Single changes in an antibody Fv against PqqD

The target is coenzyme PQQ synthesis protein D (PqqD) from Chitinophaga: MSESVQTSLCKETIVRRNERNFLVSRIGEEVVLMDIHNGQYIGLNAVGSAIWEKLEQPVAIHDVVNALMQEYAISMQLCEQETLLFLQKMMQHRMLIVD

The starting binder is an antibody Fv, made of a heavy and a light variable domain: VH: QVQLVQSGAEVKKPGASVKVSCKASGYTLTAFPMHWVRQAPGQGLEWMGWINPKSGNTNYAQKVQGRVTMTADTSTSTAYMDLRSLRSDDTAVYYCARDGIVVTMIVWGQGTTVTVSS VL: DIVMTQTPLSLSVTPGQPASISCKSSQSLVAGDGDDALYWYLQKPGQPPQLLIYEASNRYSGVPDRFSGSGSGTDFTLKISRVEAEDVGIYYCMQTKSSPYTFGQGTKVEIK

Co-folded model of the target and the binder:
């Protein structure tokens, strides 16, 4: 049995992307990752890819949300909700580093 | 608030075409893929395809391939589904449905009833 | 195409009692990311579908915790621990593993 470490993400949490175990390619503006150890694929849609690109350097989650709201004219509630879901999925797949 | 508002009901004869609109508000149309799903009376849901509004790329269900065209007009924030060569079995409620970042088809339009009858 | 088979097609439940709906796929729904590409939707009378469960077991935001999804691969279950009047409608499973996306036939849930 393995125990998972659960990290709570909040608006002040500093995060960045973890590319270590992935081959990353881009098809147009959309990012595709392949896990090099198990061959699993993760495809990101347009907004997911935009988040991925914003995570190249350490950044607070609220800054990512604010940038998306302005770039895509997305309401605060939906943008925050979906960004957190995306970041949590990234963490589950070891695509996210939490500082 | 994010909303998808669809055009009104249509009555068509076999062989005609229908173009259903889906106006997006509360977000930028090009941010997320848009799906089209239909539901014949008393029947289940049938996925018709999707469009990436940014690139214009589409993916259509084989059953409607060749008869359907999905488009997006970013200047009016409106997606369209054009179904040609209508048959009586195309009678259905047609829905647009938008993806989220991770999760598919999270926001749905109210539906557009299309009736195809002689 | 991946065929999605729901059972039962109709379910009449006494209020406050549990309900269980099975969804079986003709192929494994384990996607490239290792998650099951299986969704559950509820269509209440006169409304468009609304999302309940994504990736087999995750409740979408705002969905009551009486709804739970389980299963993996080809066998999936939606459970309602205590059915309420507002749960009436048709429940659909859907796969996004491959194009075309396909739905189960639907399970109509009624209060008796």
């Amino acid at each position: 049995m393995s125990e998972s470490v659960q990290t709570s993400l909040c608006k002040e949490t500093i995060v960045r992307r973890n590319e270590r175990n992935f081959l990353v390619s881009r098809i147009g503006e959309e990012v595709v990752l392949m896990d090099i150890h198990n061959g699993q694929y993760i495809g990101l849609n347009a907004v997911g890819s935009a988040i991925w690109e914003k995570l190249e350097q350490p950044v607070a989650i609220h800054d990512v949300v604010n940038a998306l709201m302005q770039e895509y004219a997305i309401s605060m509630q939906l943008c925050e909700q979906e960004t957190l879901l995306f970041l949590q999925k990234m963490m589950q797949h070891r695509m996210l580093i939490v500082d | 608030q994010v909303q998808l508002v669809q055009s009104g009901a249509e009555v068509k004869k076999p062989g005609a075409s229908v173009k259903v609109s889906c106006k997006a508000s509360g977000y930028t149309l090009t941010a997320f893929p848009m799906h089209w799903v239909r539901q014949a009376p008393g029947q289940g849901l049938e996925w018709m395809g999707w469009i990436n509004p940014k690139s214009g790329n589409t993916n259509y269900a084989q059953k409607v391939q060749g008869r359907v065209t999905m488009t997006a007009d970013t200047s009016t924030s409106t997606a369209y589904m054009d179904l040609r060569s209508l048959r009586s079995d195309d009678t259905a409620v047609y829905y647009c449905a938008r993806d989220g970042i991770v999760v598919t088809m999270i926001v749905w339009g109210q539906g557009t009833t299309v009736t195809v009858s002689s | 195409d991946i065929v999605m088979t729901q059972t039962p097609l109709s379910l009449s439940v006494t209020p406050g009692q549990p309900a269980s709906i099975s969804c079986k796929s003709s192929q494994s729904l384990v996607a490239g990311d290792g998650d099951d590409a299986l969704y559950w939707y509820l269509q209440k009378p006169g409304q468009p579908p609304q999302l309940l469960i994504y990736e087999a077991s995750n409740r979408y935001s705002g969905v009551p915790d009486r709804f739970s999804g389980s299963g993996s691969g080809t066998d999936f279950t939606l459970k309602i621990s205590r059915v309420e009047a507002e749960d009436v409608g048709i429940y659909y499973c859907m796969q996004t593993k491959s194009s075309p996306y396909t739905f189960g036939q639907g399970t109509k849930v009624e209060i008796k």

The site on the target is mostly helical. It offers hydrophobic side chains, among them V47, I51, L78, L85 and F86, alongside the charged E82 and K89 and the polar Q81, Q92 and H93. It also takes in a strand from Q40 to I42, the loop residues E29 and N45, and a stretch from E71 to S75 where a helix runs into a loop.

Binder residues carry the prefix H: for the heavy chain or L: for the light chain, and target residues carry none. Numbering is sequential along each chain and follows no antibody scheme. Every structure and every shift in binding described here is computed, not measured. Each mutant is compared with the reference, meaning the best design so far. The first reference is the starting Fv, which cannot be placed on the target with confidence.

1. L:D33K reverses a charge in CDR-L1, replacing a short acidic side chain with a long basic one. What the aspartate touches is unknown at this stage. Carrying L:D33K, the modelled complex appears less stable than the reference, and the change is dropped. The mutant has no reliable placement either, so contacts cannot explain the result. One possibility is that an acidic loop suits a site bearing K89 better than a loop with an added positive charge.

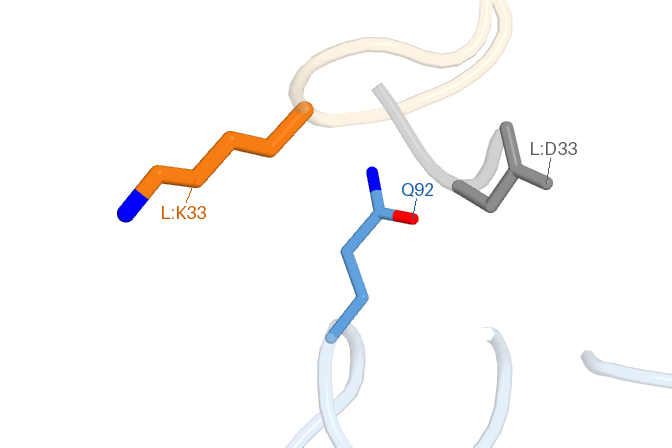
L:D33K near target Q92, with the old binder laid onto the new pose, the old side chain in gray, the new one in orange and the target residue in blue. Only one of the repeated predictions is pictured each time, with dashes for its possible hydrogen bonds; the discussion ignores those that don't recur across predictions.

2. L:Y60R exchanges an aromatic ring in CDR-L2 for a flexible, positively charged side chain. The partners of the tyrosine are likewise undefined. Should L:Y60R be made, recognition of the target is predicted to deteriorate, so the tyrosine stays. The binding mode remains uncertain and supplies no explanation. In general, arginine can still donate hydrogen bonds, but it is a poor substitute where a broad hydrophobic face is needed.

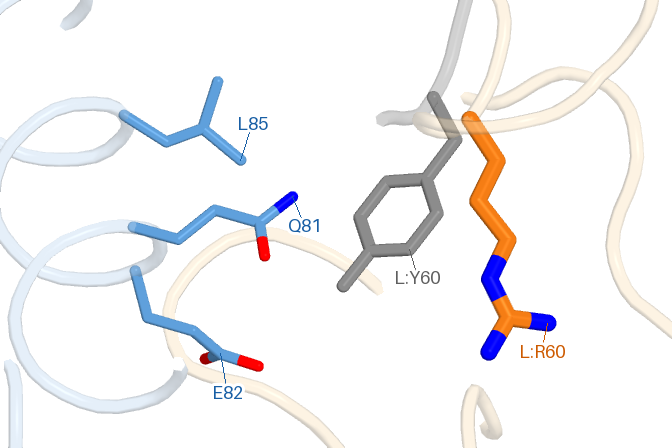
L:Y60R with target Q81, E82 and L85.

3. H:V102F puts a large aromatic ring in place of a small branched side chain in CDR-H3. No contacts can yet be assigned to the valine. Following H:V102F, the complex is computed to be less stable, and the reference stands. The mutant finds no convincing position on the target. Since both residues are hydrophobic, size or shape is the likelier difficulty.

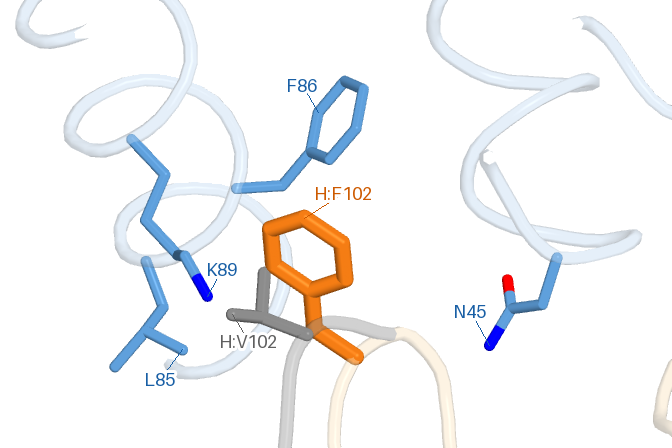
H:V102F among target N45, L85, F86 and K89.

4. H:G100R adds a long, charged side chain at a CDR-H3 glycine whose surroundings are still unresolved. With H:G100R, the predicted complex looks less stable than the reference, and the change is set aside. There is again no trustworthy view of the interface. Charge, bulk and the loss of glycine's backbone freedom are all possible causes, and this mutant alone cannot separate them.

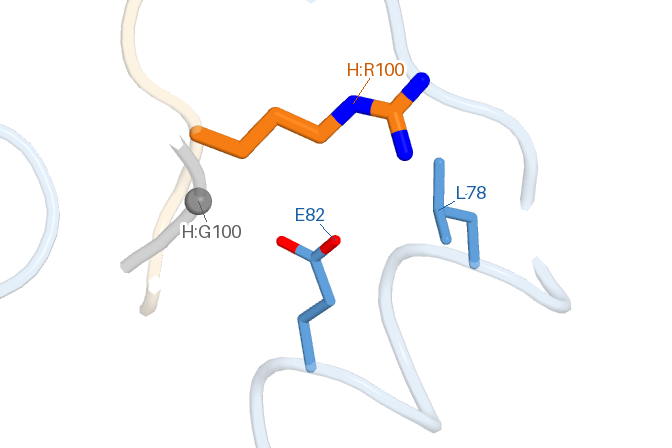
H:G100R beside target L78 and E82.

5. H:G100H replaces the same glycine, still without known partners, with a shorter and largely neutral side chain. If H:G100H is made, recognition is expected to worsen, so the glycine remains. This mutant also lacks a dependable placement. Taken with the arginine result, it suggests that charge is not the whole problem: the position may have little room, or the loop may need a conformation that glycine adopts most easily.

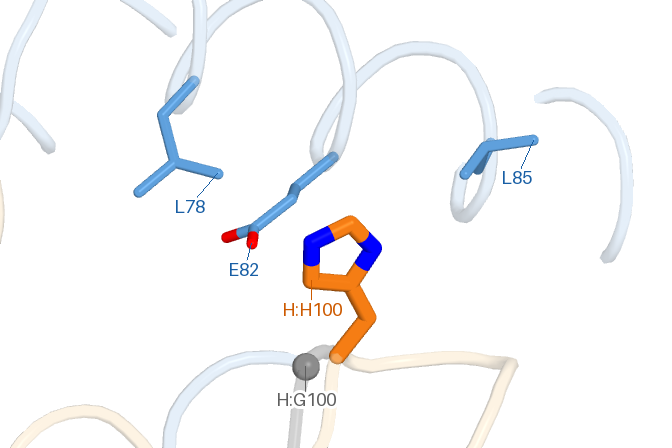
H:G100H with target L78, E82 and L85.

6. L:L29V shortens a hydrophobic side chain in CDR-L1 and moves its branch point next to the backbone. Whether the leucine meets the target cannot be told. After L:L29V, the complex is predicted to be more stable, and this mutant becomes the reference. The Fv now has a placement from which contacts can be read, yet the valine makes no consistent contact with the target. Its effect is presumably indirect, perhaps through the way CDR-L1 sits against the rest of its own domain.

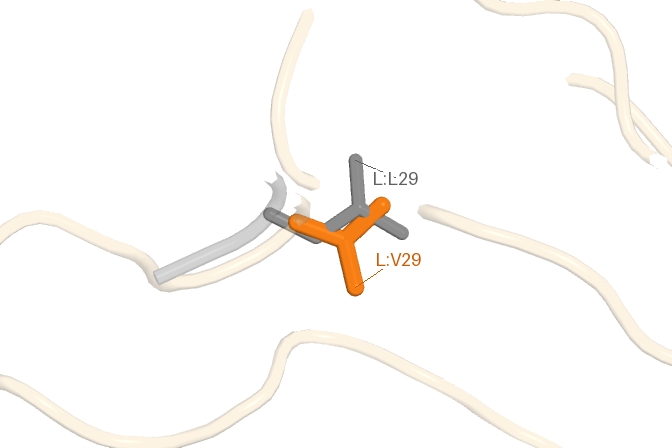
L:L29V, with no target residue close enough to be drawn.

7. H:N52S swaps an amide for a smaller hydroxyl side chain in CDR-H2. The asparagine only grazes target E30. Carrying H:N52S, the modelled complex appears far less stable than the reference, and the change is discarded. The Fv can no longer be placed reliably. So faint a contact does not account for so large a loss. Asparagine often braces a turn through local hydrogen bonds, and it may do that here.

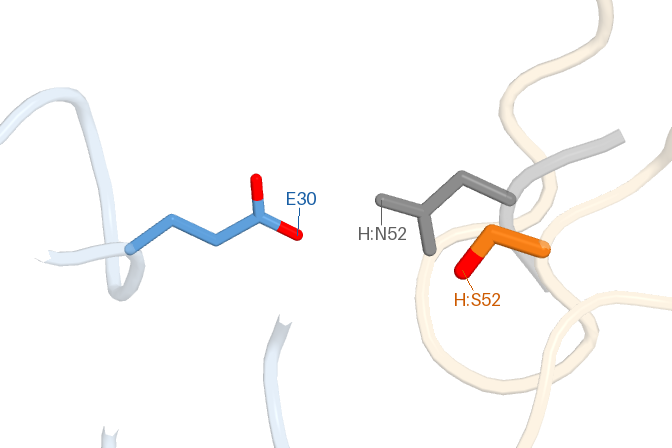
H:N52S near target E30.

8. H:V103P introduces a ring that restricts the backbone of CDR-H3. The valine lies just within reach of target L85. Should H:V103P be made, recognition is predicted to improve, and the change joins L:L29V in the reference. The proline rests against L85, turning a marginal contact into proper hydrophobic packing. That closer fit probably helps, and a stiffer loop may also give up less freedom on binding.

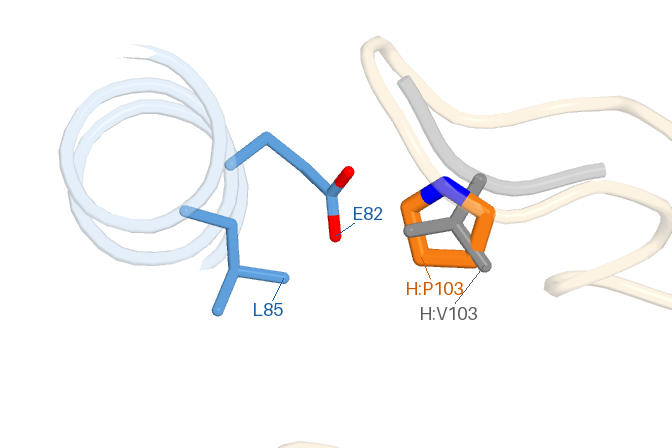
H:V103P beside target E82 and L85.

9. L:G34Y places a bulky aromatic side chain between two aspartates of CDR-L1. The glycine makes only glancing contact with target Q40. Following L:G34Y, the computed complex is much less stable, so the glycine is kept. The mutant has no clear binding mode in which to inspect the tyrosine. It may crowd the target near the strand, or distort a turn that depends on glycine.

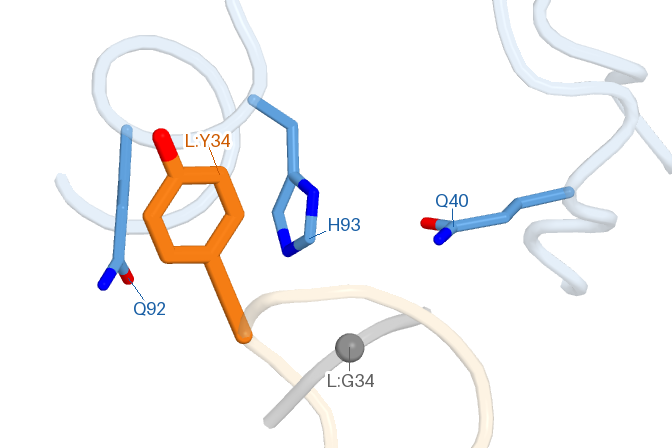
L:G34Y with target Q40, Q92 and H93.

10. H:F32V reduces an aromatic side chain in CDR-H1 to a small aliphatic one. The phenylalanine lies against target V47 and I74. With H:F32V, the predicted complex appears less stable than the reference, and the change is not retained. The valine still meets V47 but no longer reaches I74. Nearby, H:T28 loses both its packing against Y72 and its main-chain hydrogen bond to the backbone of that residue. The ring seems to span a hydrophobic patch and, in doing so, to hold the neighbouring part of the loop against the target.

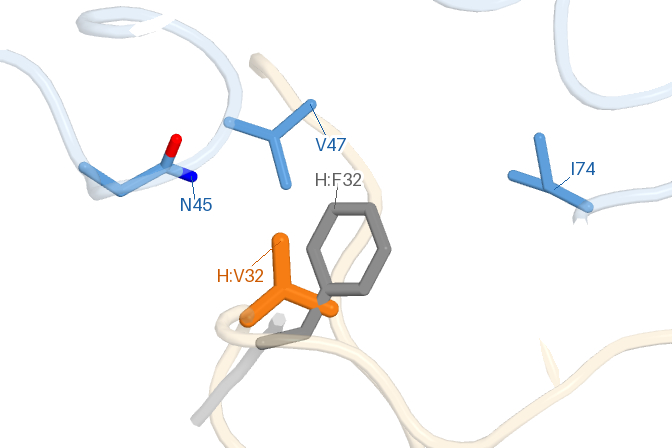
H:F32V among target N45, V47 and I74.

11. H:G100P exchanges the most flexible residue for the most constrained in CDR-H3. In the current reference, the backbone of this glycine forms a hydrogen bond with target N45. If H:G100P is made, recognition is expected to deteriorate sharply, and the reference is unchanged. The placement of the Fv becomes uncertain. Proline has no backbone NH and allows few backbone angles, so it could upset the geometry at N45. Because arginine and histidine also fare worse, the broader inference is that this position needs the small size or the conformational range of glycine.

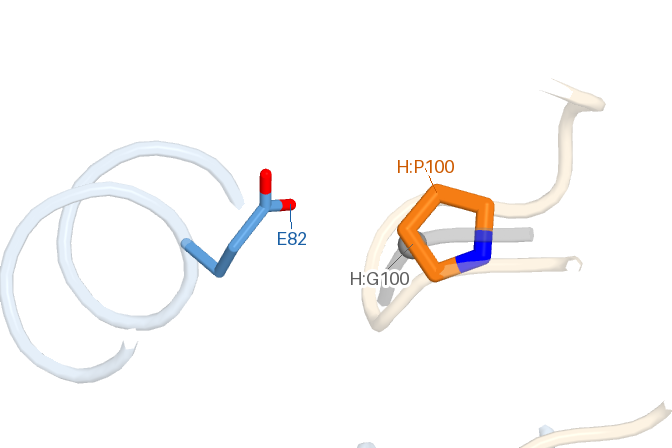
H:G100P near target E82.

12. H:I106A trims a hydrophobic side chain near the end of CDR-H3 to a methyl group. The isoleucine packs against target E82. After H:I106A, the complex is predicted to be far less stable, and the isoleucine stays. No dependable contacts can be read for the alanine. Even a charged residue such as glutamate offers methylene groups for packing, and alanine is probably too short to cover them. The missing bulk may also leave the base of the loop poorly supported.

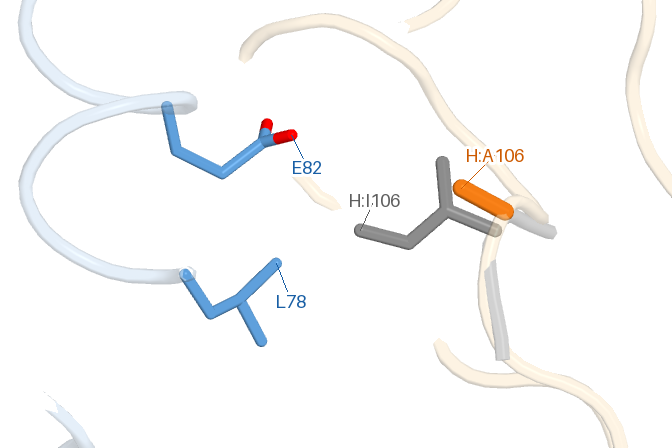
H:I106A with target L78 and E82, the mutant laid onto the earlier design's pose.

13. H:V102I lengthens a branched CDR-H3 side chain by one carbon. The valine now sits against target L85, F86 and K89. Carrying H:V102I, the modelled complex appears less stable than the reference, so the valine is retained. The isoleucine touches the same residues, but contacts shift elsewhere. H:R98 gains a salt bridge with E82, H:I101 gains packing with I51, and L:E55 comes to lie against K89. Meanwhile H:P103 loses its packing with L85, and L:Y60 its hydrogen bond to E82. The contacts alone do not show why the balance is unfavorable. Since phenylalanine also does worse here, a plausible reading is that valine already fills the space and extra bulk displaces its neighbours.

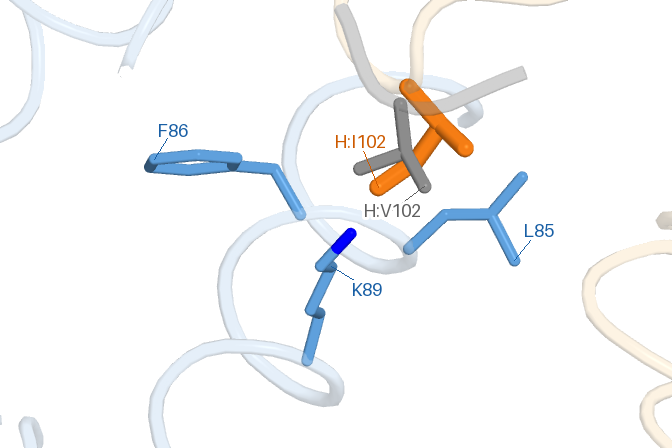
H:V102I among target L85, F86 and K89.

14. L:G32S adds a small hydroxyl side chain in CDR-L1. The glycine pairs with target Y41 through a hydrogen bond between their backbones. Should L:G32S be made, recognition is predicted to improve, and the mutant becomes the reference. The serine keeps that pairing, while its side chain hydrogen bonds to the backbone of Y41 and packs against the same residue. An exposed strand offers polar backbone groups at close range, and a short hydroxyl side chain seems well suited to using them without disturbing the existing bond.

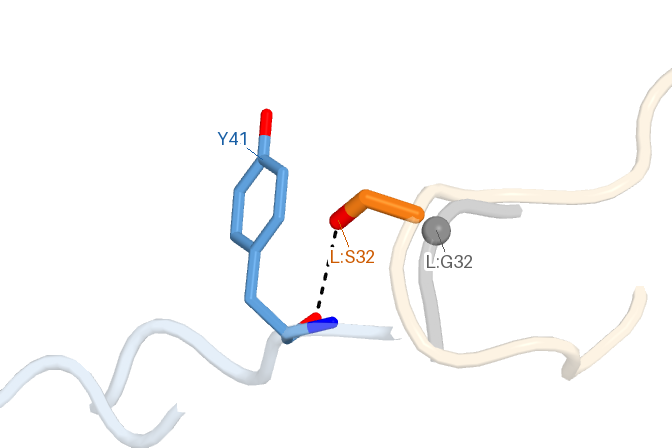
L:G32S beside target Y41.

15. H:R98K keeps a positive charge at the base of CDR-H3 but replaces the broad guanidinium group with a smaller amine. The arginine only brushes target L78. Following H:R98K, the computed complex is more stable, and the change is carried forward. The lysine has the same marginal contact with L78, so the contacts do not explain the gain. The slimmer side chain may simply fit better beneath the loop.

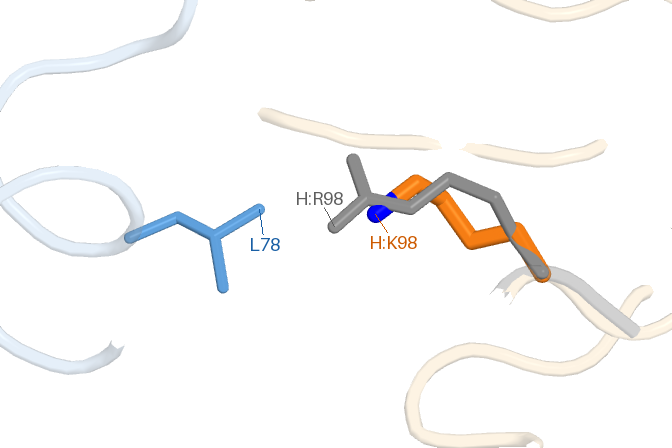
H:R98K near target L78.

The best design overall is L:L29V + H:V103P + L:G32S + H:R98K. It is predicted to bind far better than the starting Fv, and its interface is modelled with confidence.

Its sequence is: VH: QVQLVQSGAEVKKPGASVKVSCKASGYTLTAFPMHWVRQAPGQGLEWMGWINPKSGNTNYAQKVQGRVTMTADTSTSTAYMDLRSLRSDDTAVYYCAKDGIVPTMIVWGQGTTVTVSS VL: DIVMTQTPLSLSVTPGQPASISCKSSQSVVASDGDDALYWYLQKPGQPPQLLIYEASNRYSGVPDRFSGSGSGTDFTLKISRVEAEDVGIYYCMQTKSSPYTFGQGTKVEIK

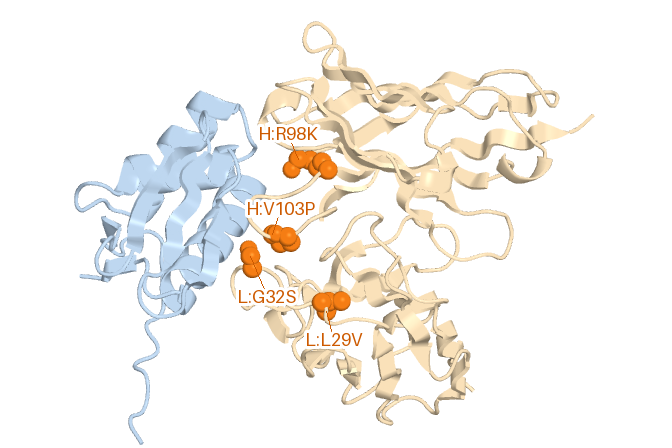
The whole final complex, with the target in pale blue, the binder in pale orange and the side chains that differ from the start as orange spheres.

Against this target, the predictions favor a closely fitted, hydrophobic CDR-H3 on the helical surface. H:I101 packs against V47, I51, E82 and F86, and its backbone hydrogen bonds to N45 and E82. Around it, the preferred residues are glycine at H:100 for the approach to N45, a compact valine at H:102 against F86 and K89, proline at H:103 against L85, and a full-sized aliphatic side chain at H:106 against E82. In CDR-H1, a ring at H:32 spans V47 and I74, while H:G26, H:Y27 and H:T28 engage S75, I74 and Y72, respectively.

Around this core, the predictions favor matched polar groups. A serine at L:32 lies along the strand at Y41. The acidic L:D33, L:D35 and L:E55 form salt bridges with K89, and H:K54 pairs with E29. A tyrosine at L:60 both hydrogen bonds to E82 and packs against L85. Several of these residues, including H:I101, are never varied, so their importance rests on the modelled structure alone. Positions with little or no target contact also count, with valine preferred at L:29, asparagine at H:52 and lysine at H:98.

The predictions argue against adding bulk at H:100, H:102 or L:34, against shrinking H:32, H:52 or H:106, and against a positive charge at L:33 or L:60, although these charges are tested only before the Fv has a reliable placement. What they favor is a binder that covers the hydrophobic patch without overfilling it, meets K89 with acidic side chains, and keeps its loop backbones close enough to hydrogen bond with Y41, N45 and Y72.